An arginine, its long, positively charged side chain anchored in a loop, marked one edge of the binding site on the chemotaxis protein CheX from a Gammaproteobacteria bacterium. Beside it lay a stretch of largely hydrophobic β-strands. A helical minibinder of 94 residues was edited against this surface, each mutant being made from the best design so far, called the parent, and compared with it. All structures and changes in binding described here were computed by a predictive model, not measured in the laboratory.

The target sequence was: MDETDLKVFIEGATHFFSHMGGEQAQIGTPYLASNCNSEVKGFTGIIGVTGKRRGSVYFTAPPVLLKVLLMTLGEENSSHENMCDMVGEVANVISGNARKDFGSDFLISVPIVVVGRLDKIVVPPELRSFVVPITWKSYDASLVIALE

The starting binder was: SKRELLEDLFIDVFGMPVQIVIPKDQERDIVRKAIDAHIQLKRQEGVEVKLTEEQKDKLVDILVELLDAIQEGKLSREEAQEEFVRRGLEVLGQ

This is the structural model for those sequences.
């Protein structure tokens, strides 16, 4: 994965928050993840990727970010189920946007949602993961891109 | 071949959920969903992965056991992959 590839995901995240969230997100400096350095913030949406690229893309966010995002989108109820759907949808939209640039050989799964505080991320040594810090309305989230 | 199927399944399933240490009460559900996602993605590639529900259940059981062993430090990832292929071949009709 190269700089052009990473830029596609950054632009997808920026686009998502400006259009759907009504306020631009601040994108921090991407960095390489290690087994002990990745952050998990309570809700995580995971998209499996195959075709010319293989791996995963995931978005992790705290409950408060998802609640505010749901409210911005007109959802009165920020239930646990709605927050799960929301974090999965964010991951799905960002990954789906990337398909415009990567073409039809960029195949994505339905989102898999993991809930709860996850203290560790185990990254295979041969698969380099990039962490893209995102700040939206003073809430911190992360987009993690682990593609071959 | 059946070996290649199992190797691909292991890599995809462990590439998706194993990057995140999964709480035990979600582990079986996440592993099953990862297998289903792998099958869906293979179908999009034009490759039909044929597993009965019984075979899928058995593969889920094996993967959960191996995930636990990795997280407890009892197996390396490479050792778990070899074990998954060995036991998976028995499930697929050895």
């Amino acid at each position: 994965m190269d700089e052009t590839d990473l830029k596609v995901f950054i632009e997808g995240a920026t686009h998502f928050f400006s259009h759907m969230g009504g306020e631009q997100a601040q994108i921090g400096t991407p960095y390489l993840a290690s087994n002990c350095n990745s952050e998990v913030k309570g809700f995580t949406g995971i998209i499996g990727v195959t075709g010319k690229r293989r791996g995963s893309v995931y978005f992790t966010a705290p409950p408060v970010l998802l609640k505010v995002l749901l409210m911005t989108l007109g959802e009165e109820n920020s239930s646990h189920e709605n927050m799960c759907d929301m974090v999965g949808e964010v991951a799905n939209v960002i990954s789906g946007n990337a398909r415009k640039d990567f073409g039809s050989d960029f195949l994505i799964s339905v989102p898999i949602v993991v809930v709860g505080r996850l203290d560790k991320i185990v990254v295979p040594p041969e698969l380099r993961s990039f962490v893209v810090p995102i700040t939206w309305k003073s809430y911190d989230a992360s987009l993690v891109i682990a593609l071959e | 071949s059946k070996r290649e199927l199992l190797e691909d399944l292991f890599i995809d399933v462990f590439g998706m959920p194993v990057q995140i240490v999964i709480p035990k009460d979600q582990e079986r559900d996440i592993v099953r969903k990862a297998i289903d996602a792998h099958i869906q993605l293979k179908r999009q590639e034009g490759v039909e992965v044929k597993l009965t529900e019984e075979q899928k259940d058995k593969l889920v059981d094996i993967l959960v056991e191996l995930l636990d062993a990795i997280q407890e430090g009892k197996l390396s990832r490479e050792e778990a992959q070899e074990e998954f292929v060995r036991r998976g071949l028995e499930v697929l009709g050895q």

In the starting model, Asp8 and Asp12 in the binder's first helix formed salt bridges with that arginine, the target's Arg54. The loop after this helix lay against the target's Ile46, Tyr58 and Leu118, and the second helix ran along the target from Leu107 to Val115.

The first mutant was Ile11Glu + Ala37His. Ile11, in the first helix, had rested against the target's Arg54, while Ala37, in the second, had only grazed the target's Ser109 and Ile112. The mutant scored below the parent, and the model could not place it reliably. Glutamate might seem a natural partner for arginine, but two aspartates already supplied negative charge there. The loss of nonpolar surface at position 11, or crowding by the histidine, may have been responsible.

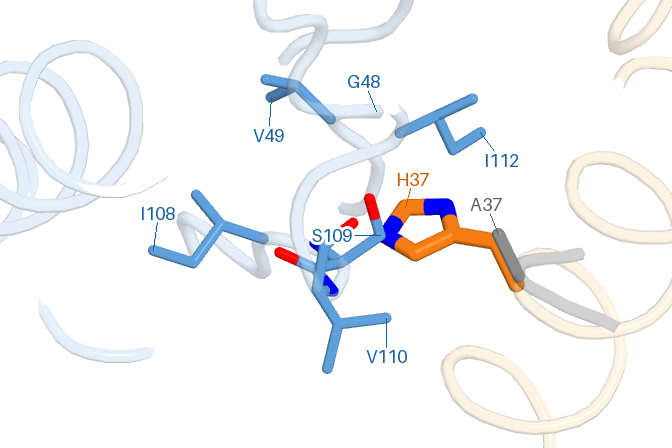
Ala37His overlaid on the parent's pose near the target's Ser109, Val110 and Ile112, with the old side chain gray, the new one orange and target residues blue. In every panel, a dashed line is a polar contact in that particular model; the description keeps to bonds found in a majority of the models.

Asp12Glu + Met16Asn altered two residues of the first helix, one that had paired with the target's Arg54 and one that had lain over its Gly48. This mutant was disfavored by the calculation and had no well-defined binding position. Because glycine has no side chain, it leaves a hollow that a flexible, nonpolar methionine can cover and a short, polar asparagine probably cannot. Glutamate kept the charge at position 12, although its extra length may have disturbed the salt bridge.

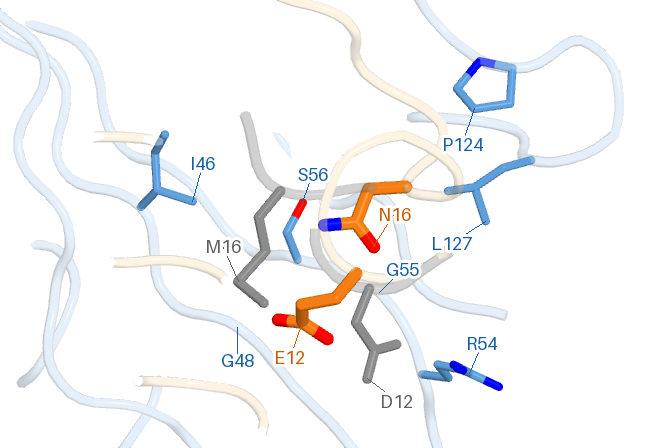
Met16Asn and Asp12Glu overlaid on the parent's pose beside the target's Gly48 and Arg54.

In Asp12Ala + Gln44Met, the same salt-bridging aspartate was replaced along with a second-helix glutamine that had touched the target's Leu107 and hydrogen-bonded to the backbone of Ile108. The mutant was less likely to bind, by the model, and its placement was uncertain. Alanine cannot form a salt bridge and methionine lacks glutamine's amide, so the loss of either polar anchor could have accounted for the result.

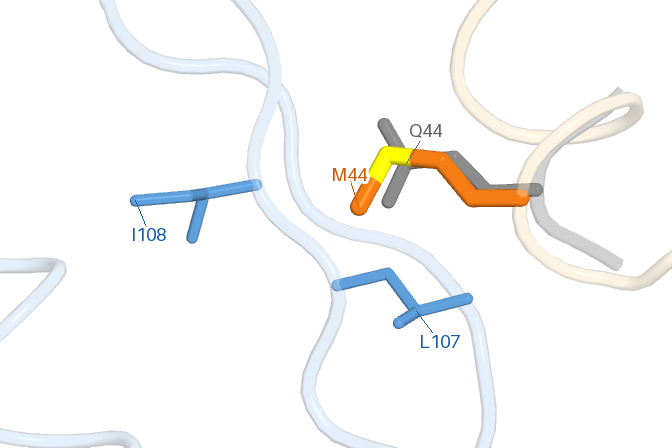
Gln44Met with the target's Leu107 and Ile108.

Ile20Lys + Ile30Leu came next. Ile20, in the binder's loop, had nestled among the target's Ile46, Tyr58 and Leu118, and Ile30, in the second helix, had met the target's Ile112 and Val114. The mutant scored below the parent, without settling into a reliable complex. Lysine was the likelier cause, since burying a charge among hydrophobic side chains is costly, but the change of shape at position 30 was not tested alone.

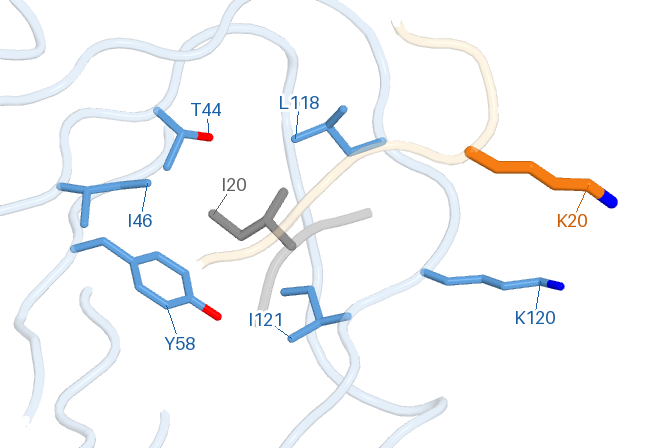
Ile20Lys overlaid on the parent's pose among the target's Ile46, Tyr58 and Leu118.

Lys33Tyr + Gln44Lys + Glu45Asp lay wholly in the second helix. Lys33 had leaned on the target's Ile112, Gln44 had bonded to the Ile108 backbone, and Glu45 had hydrogen-bonded to the target's Thr50, with both of the latter also touching Leu107. The calculation disfavored the combination and gave no dependable arrangement of the two chains. Aspartate may have been too short to reach Thr50, lysine a poor substitute for the amide, or tyrosine too bulky.

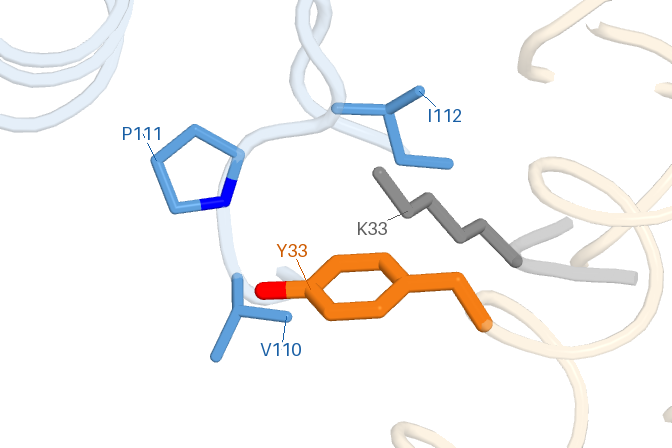
Lys33Tyr beside the target's Val110, Pro111 and Ile112.

Ile11Tyr + Gln71Arg combined an edit at the isoleucine lying against the target's Arg54 with one in the third helix, where Gln71 had made no lasting contact. This mutant scored above the starting design and became the parent. Tyr11 still lay against Arg54 and added a hydrogen bond to the target's Glu148, whereas Arg71 did not engage the target. Elsewhere, the binder's Pro23 met the target's Val114, and Val21 lost a backbone hydrogen bond to the target's Lys120. Tyrosine was the plausible source of the gain, offering a broad nonpolar face to the arginine and a hydroxyl to the glutamate, although it was not separated from the other edit.

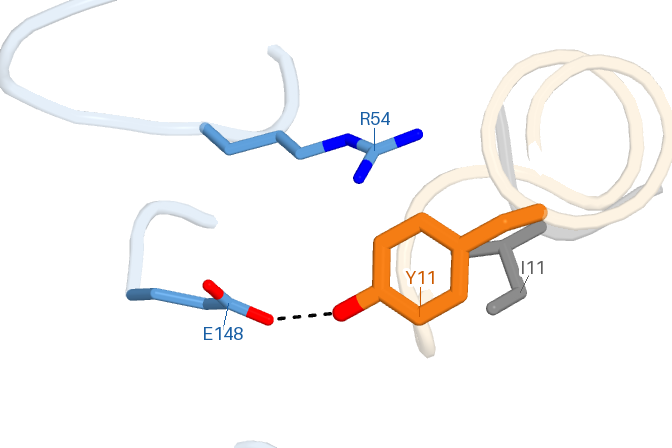
Ile11Tyr with the target's Arg54 and Glu148.

In Gly15Leu + Gln19Leu, the first-helix glycine had lacked a stable contact, and the loop glutamine had merely brushed the target from Ile121 to Pro124. The mutant was more likely to bind, by the model, and both edits were carried forward. Leu15 fitted against the target's Arg54, Gly55 and Leu127, and its backbone hydrogen-bonded to Ser56. Leu19 made no persistent contact. The binder's Phe14 also reached the target's Pro124 and Tyr11 closed on Glu148, while Pro23 left Val114. Leucine may have helped by filling space and by supporting the helix better than glycine.

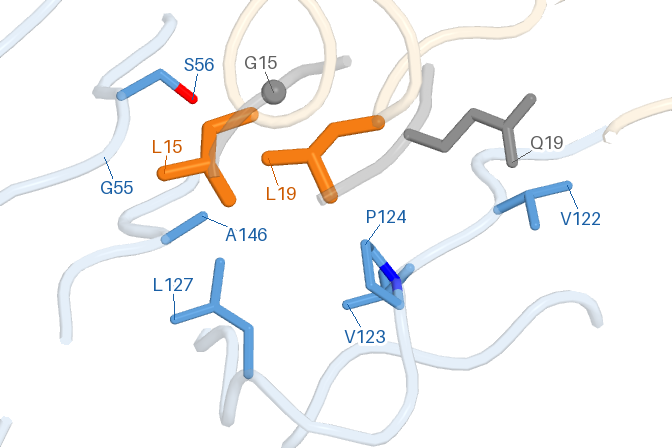
Gln19Leu and Gly15Leu near the target's Gly55, Ser56, Pro124 and Leu127.

Leu15Thr + Ile20Leu replaced the new leucine beside the target's Arg54, Gly55 and Leu127, together with Ile20, which in this parent no longer held a consistent contact. The mutant scored about level with the parent and was not adopted. Thr15 only skimmed the target's Ser56 and Leu127, while Leu20 met its Val122. Either the new contact offset those lost, or the packing of Leu15 mattered less than it had appeared to.

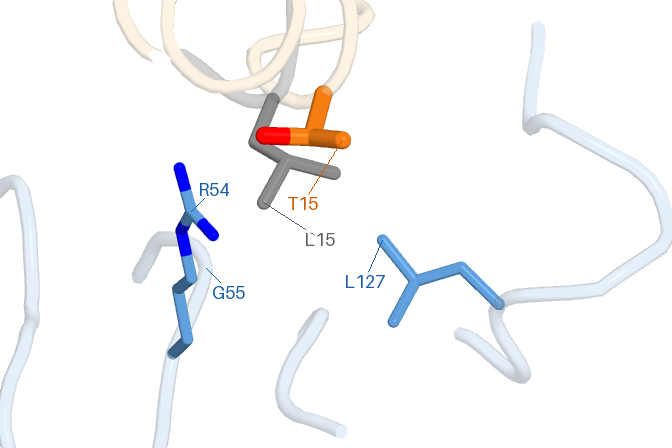
Leu15Thr beside the target's Arg54, Gly55 and Leu127.

Asp8Glu + Leu19Ile + Ile20Val made three conservative edits. Asp8 had held the target's Arg54 through a salt bridge and a backbone hydrogen bond, and neither loop residue had been in regular contact. The mutant was disfavored by the calculation. Glu8 scarcely reached Arg54, Ile19 stayed unengaged, and Val20 touched the target's Val122, as Leu20 had. The lost salt bridge was the clearest suspect, suggesting that side-chain length mattered at position 8 as well as charge.

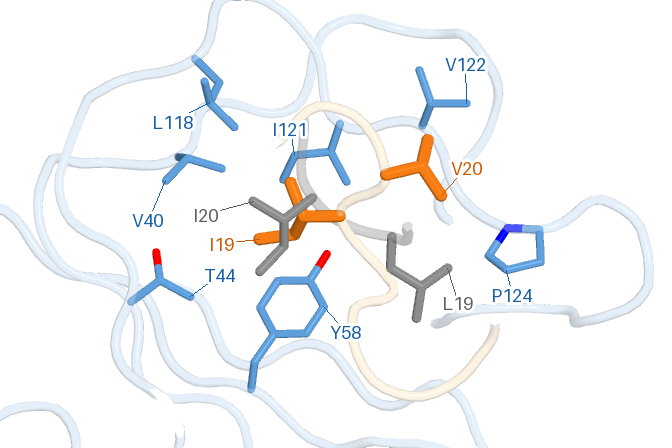
Leu19Ile and Ile20Val near the target's Tyr58, Leu118, Ile121 and Val122.

Met16Glu + Leu41Ala changed a methionine that now rested on the target's Ile112 and a second-helix leucine that covered the target's Gly48, Thr50, Leu107, Ile108 and Ser109. The mutant scored far below the parent, and no trustworthy complex emerged. Alanine would have left much of that patch uncovered, and glutamate would have brought a charge to a nonpolar surface. Either could have caused the large drop.

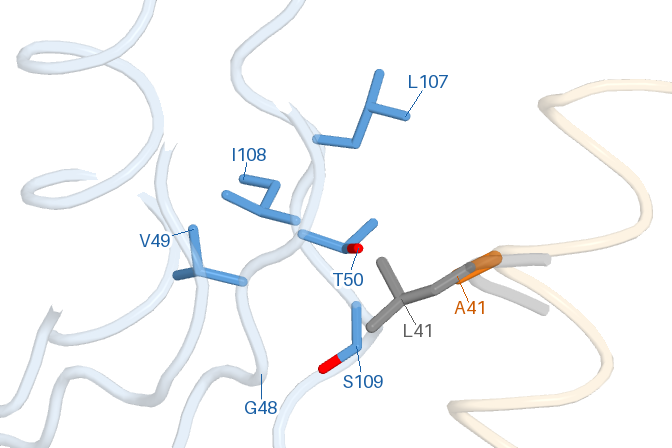
Leu41Ala overlaid on the parent's pose by the target's Gly48, Thr50, Leu107, Ile108 and Ser109.

In Pro23Leu + Gln44Asn, the loop proline had sat against the target's Leu118, and the glutamine had kept its contacts with Leu107 and the Ile108 backbone. This mutant was less likely to bind, by the model. Neither new residue stayed in touch with the target. The binder's Val18 and Ile22 picked up contacts with the target's Val122 and Leu118, but Leu15 lost its bond to Ser56 and Leu41 drew away from Gly48. Asparagine, one carbon shorter than glutamine, probably could not reach Ile108, and removing the proline may have loosened the loop.

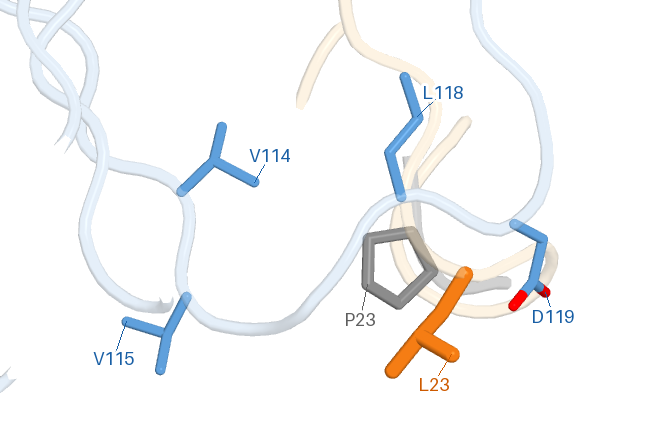
Pro23Leu near the target's Val114, Val115, Leu118 and Asp119.

Val18Ile + Lys33Phe + Glu45His involved a loop valine with no stable contact, the lysine against the target's Ile112, and the glutamate bonded to its Thr50. The calculation strongly disfavored this mutant and left its position unresolved. An aromatic ring at position 33 and a replacement of Glu45 had now coincided twice with a decline, so their effects could not be told apart. Extra bulk at position 18 may also have contributed.

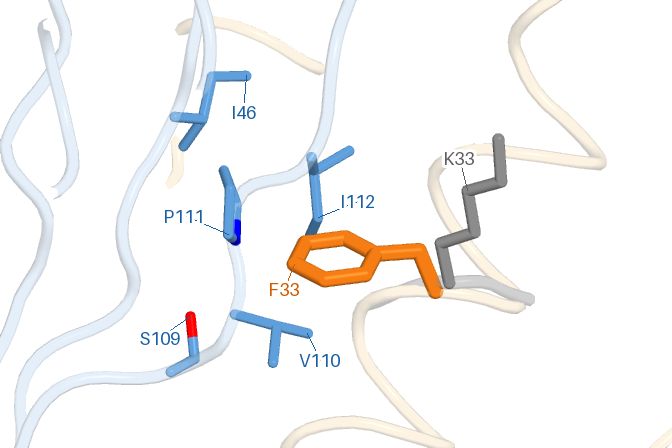
Lys33Phe overlaid on the parent's pose near the target's Val110, Pro111 and Ile112.

Tyr11Pro + Lys33Arg exchanged the tyrosine that engaged the target's Arg54 and Glu148, and again the lysine on Ile112. The mutant was far less likely to bind, by the model, and the binder shifted on the target. Pro11 made no lasting contact, Asp8 let go of Arg54, and Phe14 left Pro124. Arg33 reached the target's Cys84 and Val113 and formed a salt bridge with Asp85. Proline, which cannot donate a backbone hydrogen bond, probably distorted the first helix, and the new salt bridge did not make up for what was lost.

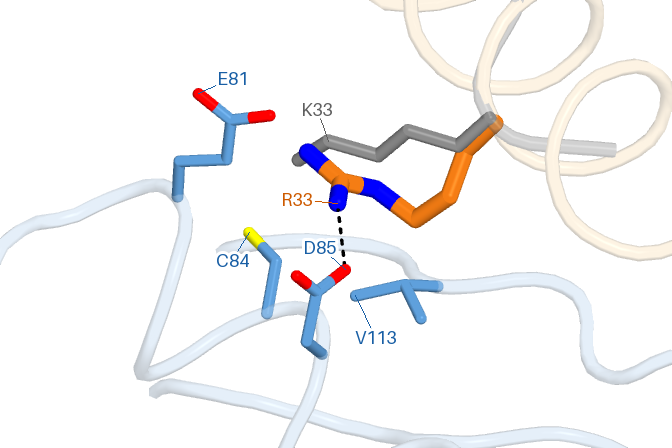
Lys33Arg near the target's Cys84, Asp85 and Val113, with the old binder overlaid on the new pose.

Pro17Phe + Val18Ala + Ile35Val edited the end of the first helix, the start of the loop and the second helix, at positions that had all lacked persistent contacts. The mutant scored far above the parent and replaced it. Phe17 lay against the target's Ile46, and the backbone of Ala18 hydrogen-bonded to the target's Tyr58 and to the backbone of Ile121. Val35 made no regular contact. The backbones of the binder's Met16 and Leu19 also bonded to Tyr58, and Ile20 met the target's Val114. Asp8 lost its backbone bond to Arg54 but kept the salt bridge, and Lys33 left Ile112. Removing the rigid proline and shrinking its neighbor may have let the loop settle against the target while phenylalanine covered a hydrophobic spot, though no edit was isolated.

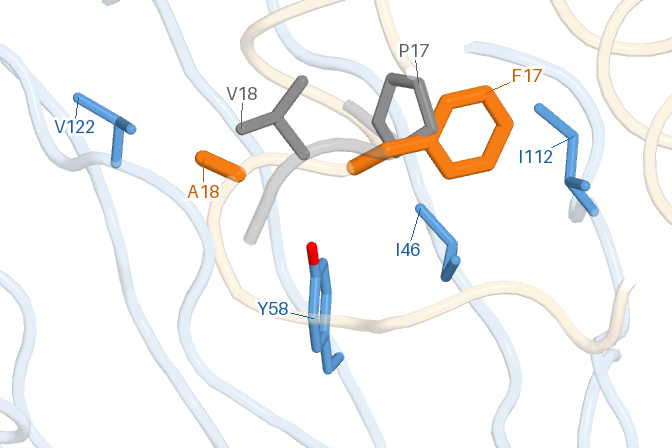
Val18Ala and Pro17Phe with the target's Ile46, Tyr58, Ile112 and Val122.

Asp29Arg + Ile30Val changed two neighbors in the second helix, of which only Ile30 had consistently touched the target, at Val114. The calculation favored neither mutant nor parent, so the parent was retained. Val30 preserved the contact and Arg29 made none of its own, while the binder's Gln26 and Lys33 gained contacts with the target's Val115 and Ile112. A smaller branched residue apparently sufficed at position 30, and the charge reversal seemed too peripheral to matter.

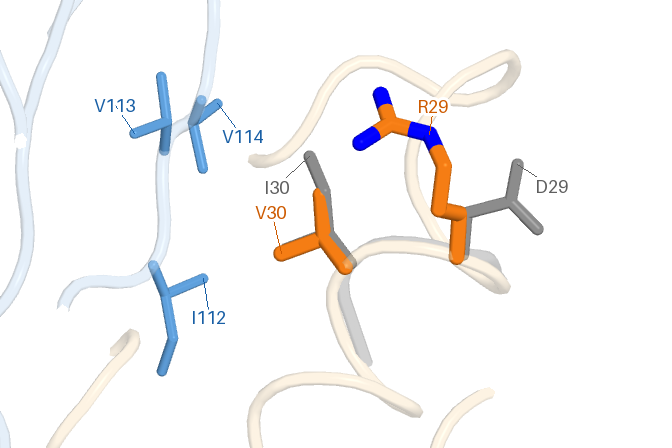
Ile30Val and Asp29Arg beside the target's Ile112, Val113 and Val114.

The best design therefore carried Ile11Tyr + Gly15Leu + Pro17Phe + Val18Ala + Gln19Leu + Ile35Val + Gln71Arg. It scored far above the starting binder, with a confidently predicted interface.

Its sequence was: SKRELLEDLFYDVFLMFALIVIPKDQERDIVRKAVDAHIQLKRQEGVEVKLTEEQKDKLVDILVELLDAIREGKLSREEAQEEFVRRGLEVLGQ

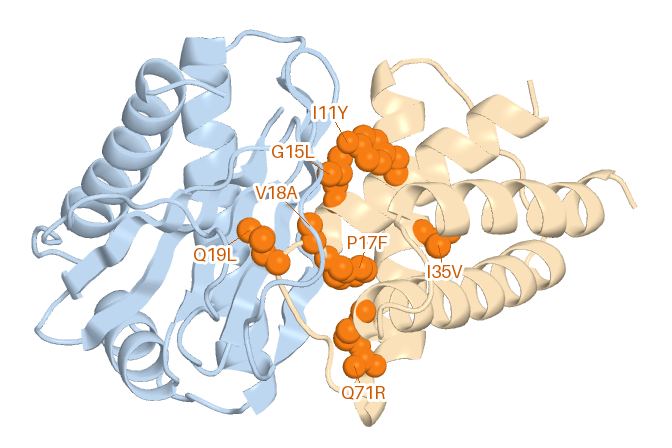
The whole final complex, with the target pale blue, the binder pale orange and the side chains that differ from the start shown as orange spheres.

The predictions favored a binder that combined polar anchors with a hydrophobic center. At the target's Arg54, they favored aspartates at binder positions 8 and 12, with a tyrosine at 11 that also reached Glu148. In the center, they favored nonpolar residues: Leu15 by the target's Gly55, Met16 over Gly48, Phe17 on Ile46, and Ile20 among Ile46, Tyr58, Val114 and Leu118. A small residue at 18 accompanied a loop whose backbone bonded to the target's Tyr58, Asp119 and Ile121. Along the second helix, the favored residues were isoleucine or valine at 30 against the target's Val114, leucine at 41 over the patch around Gly48 and Leu107, glutamine at 44 for the Ile108 backbone, and glutamate at 45 for Thr50.

The features to avoid, inferred from mutants that always held several edits, were charged or polar residues at 16, lysine at 20, proline within the first helix, aromatic rings at 33 and truncation of Leu41. The calculation also disfavored mutants that lengthened or shortened the anchoring residues at 8, 12, 44 or 45, even when their charge or amide group was preserved.